The target was a thioesterase domain-containing protein.

Target sequence: MNAAQVQALIRMGLPMAEDIDFRVERLDERHALARIPFHGKLVRPGGTLSGPTIMALADAAMYAVILGRLGAVEMAVTSNLNINFLSKPRPEDLLAEASILKLGRRQVVCEVGVFSQSNEEDLVAHVTGTYALPL

Starting nanobody, numbered sequentially like the target: QVQLQESGGGLVQAGGSLRLSCAASGSSISRYNIDWDRQAPGKQRELVATINRFGGIIYADSVKGRFTISRDNAKNTVYLQMNSLKPEDTAVYYCNAIRLESDDGEIDYWGQGTQVTVSS

Modelled complex:
């Protein structure tokens, strides 16, 4: 599946992805670059994006790379997600770069780096996660 | 635009070791996911190892425990340490830099390759 197909599938299947304006910018066999545009309604007091929103972006980015690599495995589900919040996001678009670390028969292990658009080397969050594949 | 130059290939006896280098210029290596791929005569190019810019590392099953990928951002270089070399490791080894966050339309950049030959 290409980036546009993956984006449409995720936004159609996950209302939260539609609500945050989730986008798939680029997609290859092992990587996905995802984005959420900056919106005032997503900002916590203090002018930054919330932790749950950052987690949602990272989880959707992992799902995007899995769909891009395997095709329409819509029954794939998050088995675990570990997130470390490393710095405050800037008041701008937030990006997530997801990578497949291991592709097994029953699970996929991924890594995600989350960063503000203008500051890609100062991670907002680092994520590892596993998706369970349908039998 | 990043430019990549591989080095460190050569002829080695089975059981020996080589260290390949992928030196980058024109951009910082820290901005890229870096792959080592190889291609033996008459075979398809295959992934050997990758190091993601956020720290994730992947090895092909055929090289796990024998090969180590590493990155030195200060030297703008990625390395592939190859130990316990086997004749089936004989191939041209390529460095590939991948960047997903860009509007320029280019996603990856390749070096020209370095030959590794392992004699029995």
């Amino acid at each position: 599946m290409n980036a546009a197909q993956v984006q449409a599938l995720i936004r159609m299947g996950l209302p939260m992805a539609e609500d945050i304006d989730f986008r798939v910018e680029r997609l290859d066999e092992r990587h996905a670059l995802a984005r959420i545009p900056f919106h005032g309604k997503l900002v916590r007091p203090g002018g930054t994006l919330s932790g749950p929103t950052i987690m949602a972006l990272a989880d959707a980015a992992m799902y995007a790379v899995i769909l891009g690599r395997l095709g329409a495995v819509e029954m794939a589900v998050t088995s675990n997600l570990n997130i470390n919040f490393l710095s405050k996001p800037r008041p701008e678009d937030l990006l997530a770069e997801a990578s497949i670390l291991k592709l097994g028969r029953r699970q996929v292990v991924c890594e995600v780096g989350v960063f503000s658009q203008s500051n890609e080397e100062d991670l907002v969050a680092h994520v590892t996660g596993t998706y369970a594949l349908p039998l | 635009q990043v430019q990549l130059q591989e080095s460190g290939g050569g002829l080695v006896q089975a059981g020996g070791s080589l260290r390949l280098s992928c030196a980058a210029s024109g951009s910082s290596i820290s901005r890229y996911n870096i792959d080592w791929d190889r291609q033996a005569p008459g075979k398809q190019r295959e992934l050997v190892a990758t190091i993601n810019r956020f720290g994730g590392i992947i090895y092909a099953d055929s090289v796990k425990g024998r090969f180590t990928i590493s990155r030195d951002n200060a030297k703008n270089t990625v390395y592939l340490q190859m130990n316990s070399l086997k004749p089936e490791d004989t191939a041209v080894y390529y460095c590939n830099a991948i960047r997903l966050e860009s509007d320029d339309g280019e996603i990856d950049y390749w070096g020209q390759g370095t030959q590794v030959t392992v004699s029995s």

No binding measurements entered this account; every structure and every effect described was predicted.

## Design 1: E106R

E106R, in the nanobody's CDR3, was predicted to improve binding. The glutamate had made no lasting contact, whereas the arginine lay against target D28 and formed a salt bridge with it. Pairing with this acidic residue probably outweighed the cost of approaching the positive target R30. The design became the current lead.

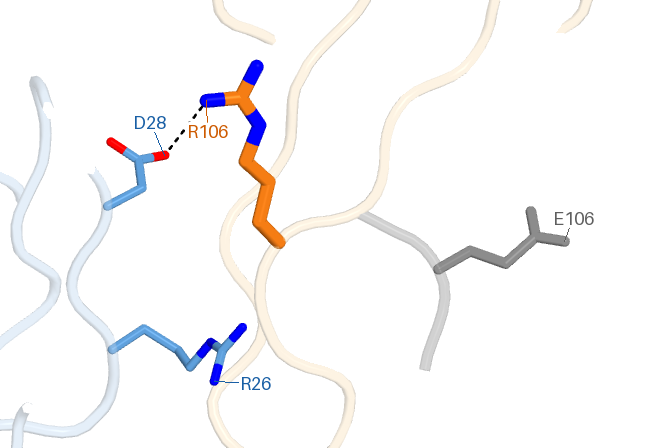
E106R near target R26 and D28, with the old binder overlaid on the new pose, the old side chain in gray, the new one in orange and target residues in blue. In every panel, a dashed line is a polar contact in that particular model; some don't hold up in repeat predictions, and the text doesn't count them.

## Design 2: G105E

G105E, at the neighboring CDR3 position, was predicted to leave binding essentially unchanged. Like the glycine, the glutamate only grazed target R26, forming no salt bridge, and binder R106 lost its packing against target D28. The substitution was not kept.

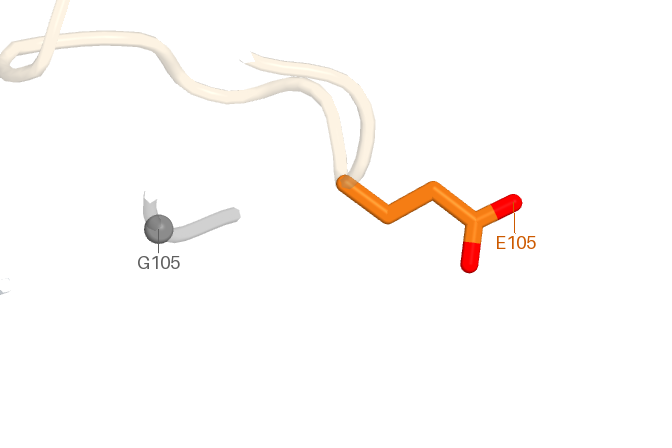
G105E, with the old binder overlaid on the new pose and no target residue near enough to be drawn.

## Design 3: S102P

S102P in CDR3 was predicted to strengthen binding. The serine had only brushed target E25, R26, L33 and R35. The proline rested against L33 and made a backbone hydrogen bond to R26. Its nonpolar ring suited the leucine, and its rigidity may have held the loop in position along the target strand. It was carried forward.

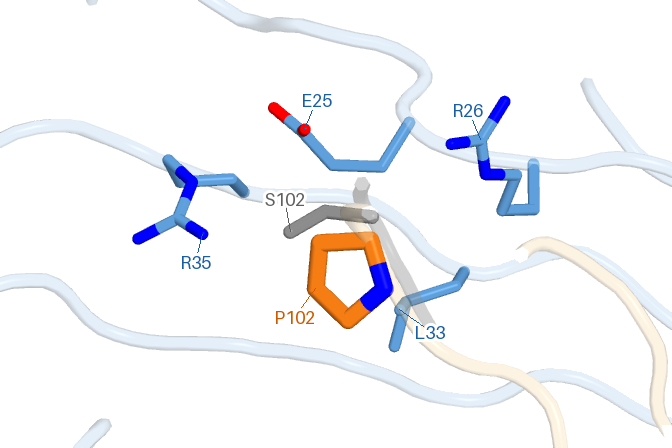
S102P with target E25, R26, L33 and R35.

## Design 4: D103S

With D103S, also in CDR3, predicted binding improved, and the serine joined the current lead. Both residues made the same backbone hydrogen bond to target R26, so the contacts did not explain the gain. Shedding a negative charge may have helped on a surface rich in acidic residues.

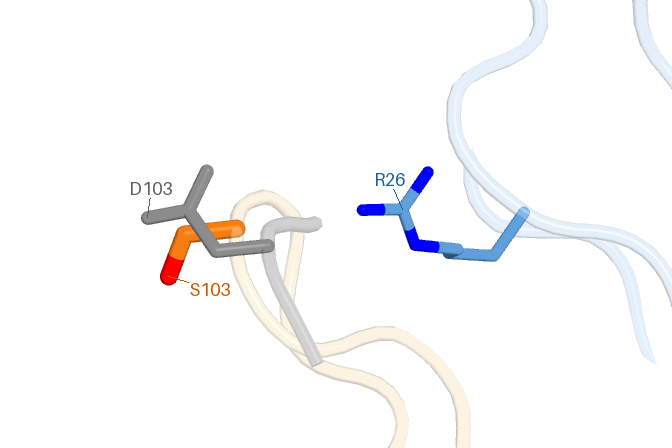
D103S beside target R26.

## Design 5: L100I/R106Q

The CDR3 pair L100I/R106Q was predicted to impair binding severely and was discarded. Binder I100 kept the leucine's contacts with target R26, H31 and L33 and also reached E97. Binder Q106, being neutral, gave up the salt bridge to target D28 and only skimmed D28 and R26. Elsewhere, binder T50 gained a hydrogen bond to target R30, and binder R53 lost its packing against target F115. The missing salt bridge was a plausible cause, but this design could not separate the substitutions.

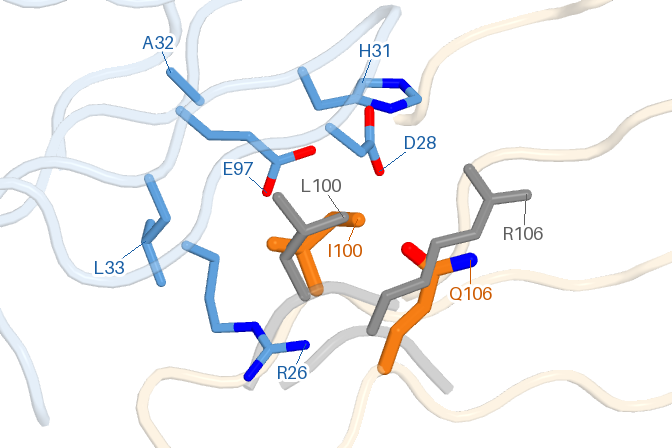
L100I/R106Q with target R26, D28, H31, A32, L33 and E97.

## Design 6: G105E

G105E, now in a loop containing P102 and S103, was predicted to weaken binding greatly. Position 105 still made only glancing contact with target R26, but the backbone hydrogen bonds from binder E101 and P102 to R26 disappeared. Binder D104 formed one instead, and binder L100 reached target E97. The pattern suggested a shifted loop, which may have come to depend on glycine's flexibility since design 2. G105 stayed.

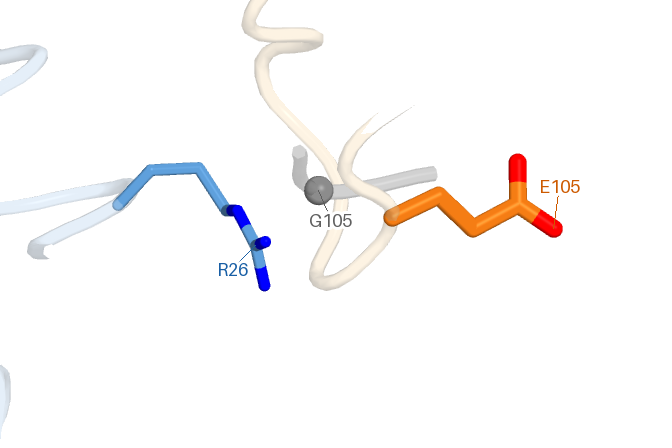
G105E near target R26.

## Design 7: N52S

N52S in CDR2 made no appreciable difference to predicted binding. The serine hydrogen-bonded to target E111, while the asparagine in the current lead sat loosely among target H31, S99, L101 and E111. Asparagine had made that bond in the starting design, so either small polar residue seemed adequate. N52 was retained.

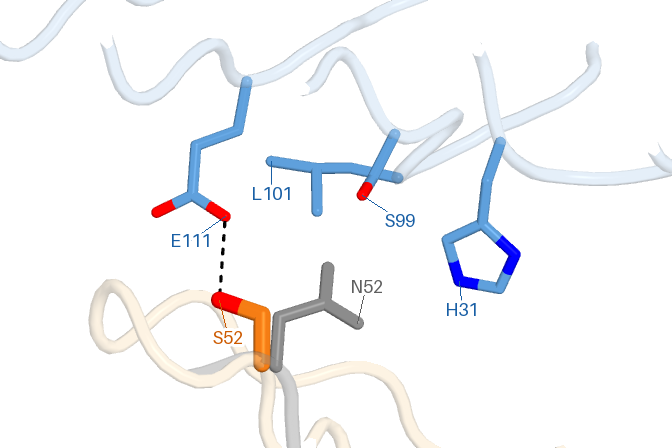
N52S among target H31, S99, L101 and E111.

## Design 8: R53Y/F54K

R53Y/F54K in CDR2 was predicted to impair binding drastically, and the nanobody could no longer be placed reliably on the target. Binder R53 had formed salt bridges with target E97 and E120 and leaned on F115. Binder F54 had covered target E97, E111, G113, F115 and L123. Tyrosine lacked the charge for the first role, and lysine the broad nonpolar ring for the second. Either loss could have been responsible, and the pair was dropped.

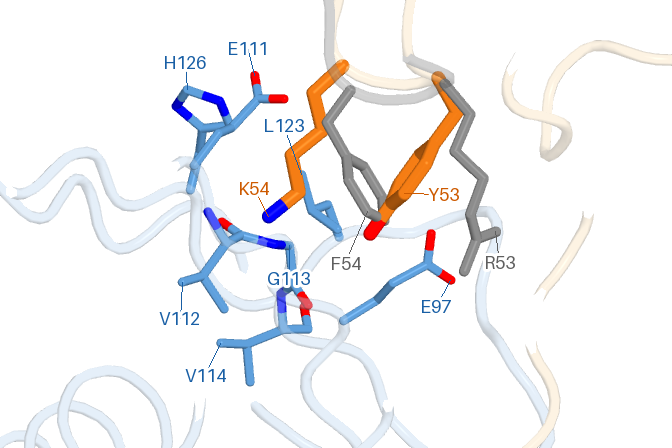
R53Y/F54K overlaid on the earlier pose, with target E97, E111, V112, G113, V114, L123 and H126.

## Design 9: I57L

The conservative CDR2 substitution I57L was predicted to improve binding and entered the current lead. Both side chains made only marginal contact with target L101, so the contacts offered no explanation for the gain.

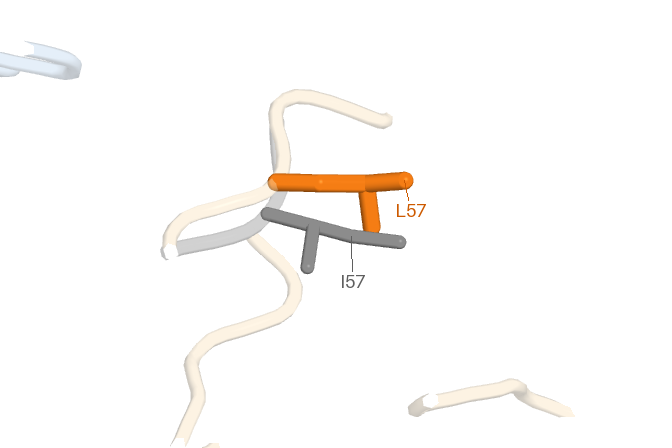
I57L, with no target residue close enough to be drawn.

## Design 10: G55T

G55T in CDR2 was predicted to weaken binding and was set aside. Glycine and threonine alike lay just within reach of target E111. The contacts revealed no cause, although a branched side chain may have strained a turn that glycine adopted easily.

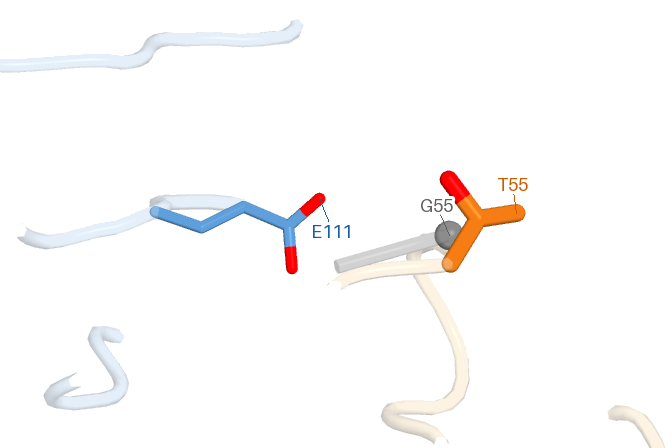
G55T near target E111.

## Design 11: G56H

G56H, one position further along CDR2, was predicted to impair binding heavily, and no dependable complex emerged. The glycine had hydrogen-bonded through its backbone to target E111. Such a close approach probably left no room for a histidine ring, and G56 was kept.

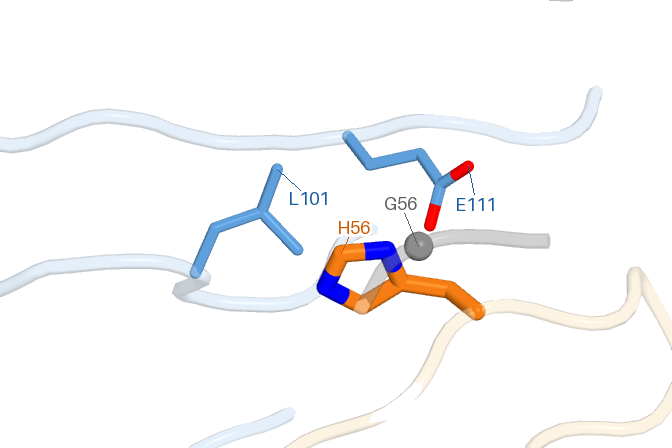
G56H with target L101 and E111.

## Design 12: I58D

I58D in CDR2 was predicted to weaken binding sharply and was not adopted. The aspartate still lay against target L101, as the isoleucine had, but a carboxylate pressed onto a leucine would lose hydration with little in return. In addition, binder F54 lost a backbone hydrogen bond to target H126, and binder R106 sat near the like-charged target R30.

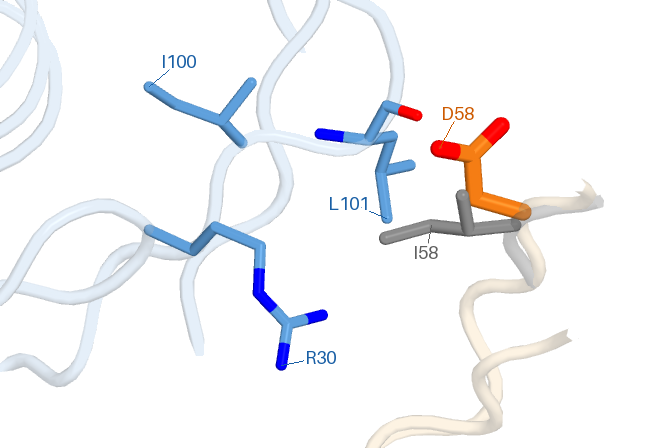
I58D with target R30, I100 and L101.

## Design 13: G56K

G56K in CDR2 was predicted to impair binding profoundly, leaving the nanobody's placement uncertain. Lysine might have complemented target E111, to which the glycine's backbone had been bonded, yet it fared poorly, as histidine had. Together these designs pointed to a need for space or for a backbone shape favored by glycine. G56 again remained.

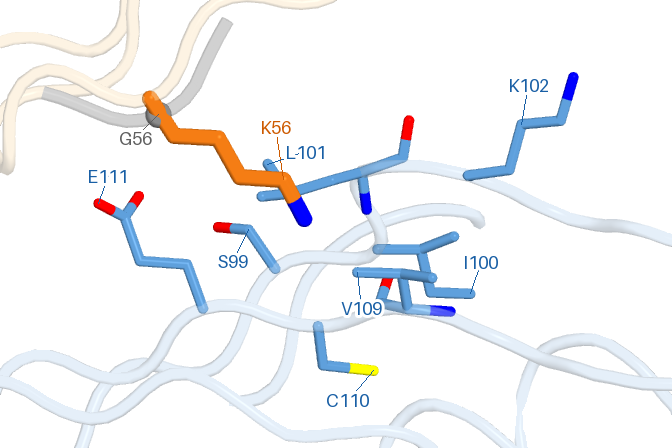
G56K overlaid on the earlier pose, with target S99, I100, L101, K102, V109, C110 and E111.

## Design 14: R31S/G105H

Combining substitutions in CDR1 and CDR3, R31S/G105H was predicted to weaken binding substantially. At binder position 31, a salt bridge with target E120 gave way to a hydrogen bond with E121. Binder H105, like the glycine, scarcely met target R26. The lost charge pair might have mattered, but position 105 had already proved sensitive in design 6, so the cause stayed open. Neither substitution was kept.

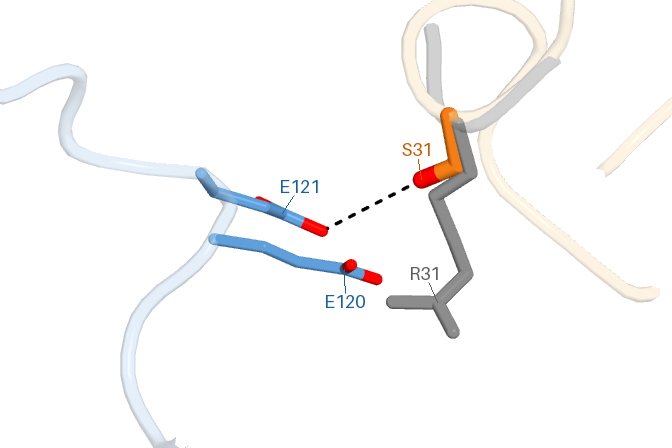
R31S near target E120 and E121.

## Design 15: N52H

N52H in CDR2 was predicted to impair binding strongly and was discarded. The asparagine's hydrogen bond to target E111 was replaced by ring contacts with target S99 and L101. Elsewhere, binder L100 reached target E97 and binder R106 approached target R30. Since serine had been tolerated, the site appeared to need a small hydrogen-bonding residue able to engage E111.

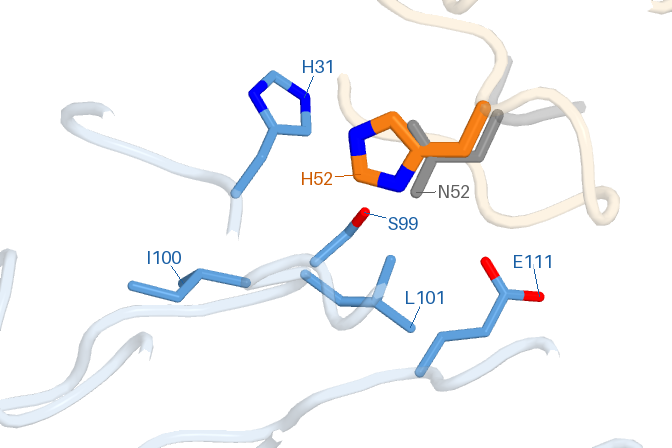
N52H among target H31, S99, I100, L101 and E111.

## Design 16: I58A/L100I

I58A/L100I, in CDR2 and CDR3, was predicted to strengthen binding, and both substitutions were kept. Binder A58 maintained nonpolar contact with target L101, while binder I100 added target E97 to its contacts with R26, H31 and L33. Binder framework residue L47 came to rest against target R30. These gains apparently outweighed the loss of the binder F54 backbone bond to target H126, the loss of binder R106 packing against target D28, and the approach of R106 to target R30.

Neither substitution could be credited alone. However, the presence of L100I here made R106Q the likelier source of the decline in design 5.

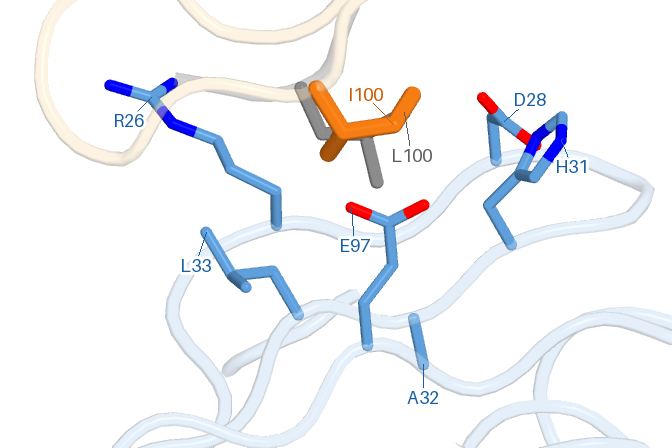
L100I with target R26, D28, H31, A32, L33 and E97.

## What the predictions favored

Design 16, carrying I57L/I58A/L100I/S102P/D103S/E106R, was the best overall. It was predicted to bind far better than the starting nanobody, through a confidently modelled interface.

Final sequence: QVQLQESGGGLVQAGGSLRLSCAASGSSISRYNIDWDRQAPGKQRELVATINRFGGLAYADSVKGRFTISRDNAKNTVYLQMNSLKPEDTAVYYCNAIRIEPSDGRIDYWGQGTQVTVSS

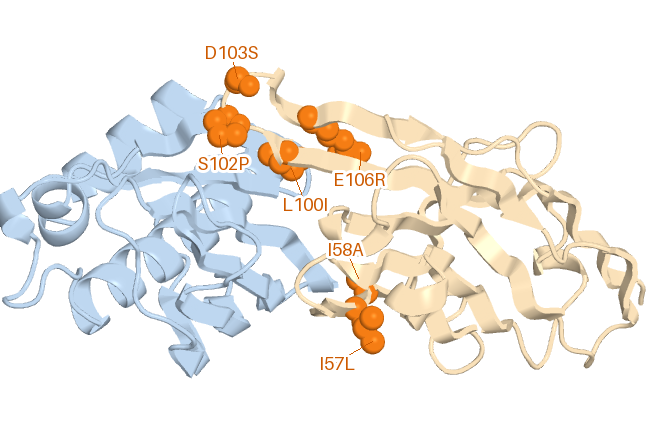
The final complex, with the target in pale blue, the binder in pale orange and side chains that differ from the start as orange spheres.

The predictions favored arginines facing the target's acidic residues. Binder R106 paired with target D28 and E29, binder R53 with target E97 and E120, and binder R99 with target E120. Only at position 106 was the arginine's benefit tested alone. Binder D35 supplied the opposite charge for target R30, and binder N33 hydrogen-bonded to target E97.

In CDR2, the favored arrangement placed the aromatic F54 over target G113, F115 and L123, a small polar residue at position 52 toward target E111, and glycines at positions 55 and 56. Position 58 was best kept nonpolar against target L101, with alanine sufficient in the final design, and leucine was preferred to isoleucine at position 57.

In CDR3, the predictions favored nonpolar I100 and P102 against target L33, with the backbones of P102 and S103 bonded to target R26. They disfavored acidic residues at binder positions 58, 103 and 106, glutamate at 105 once P102 and S103 were present, bulky side chains at 52, 55 and 56, and giving up R53 and F54 together.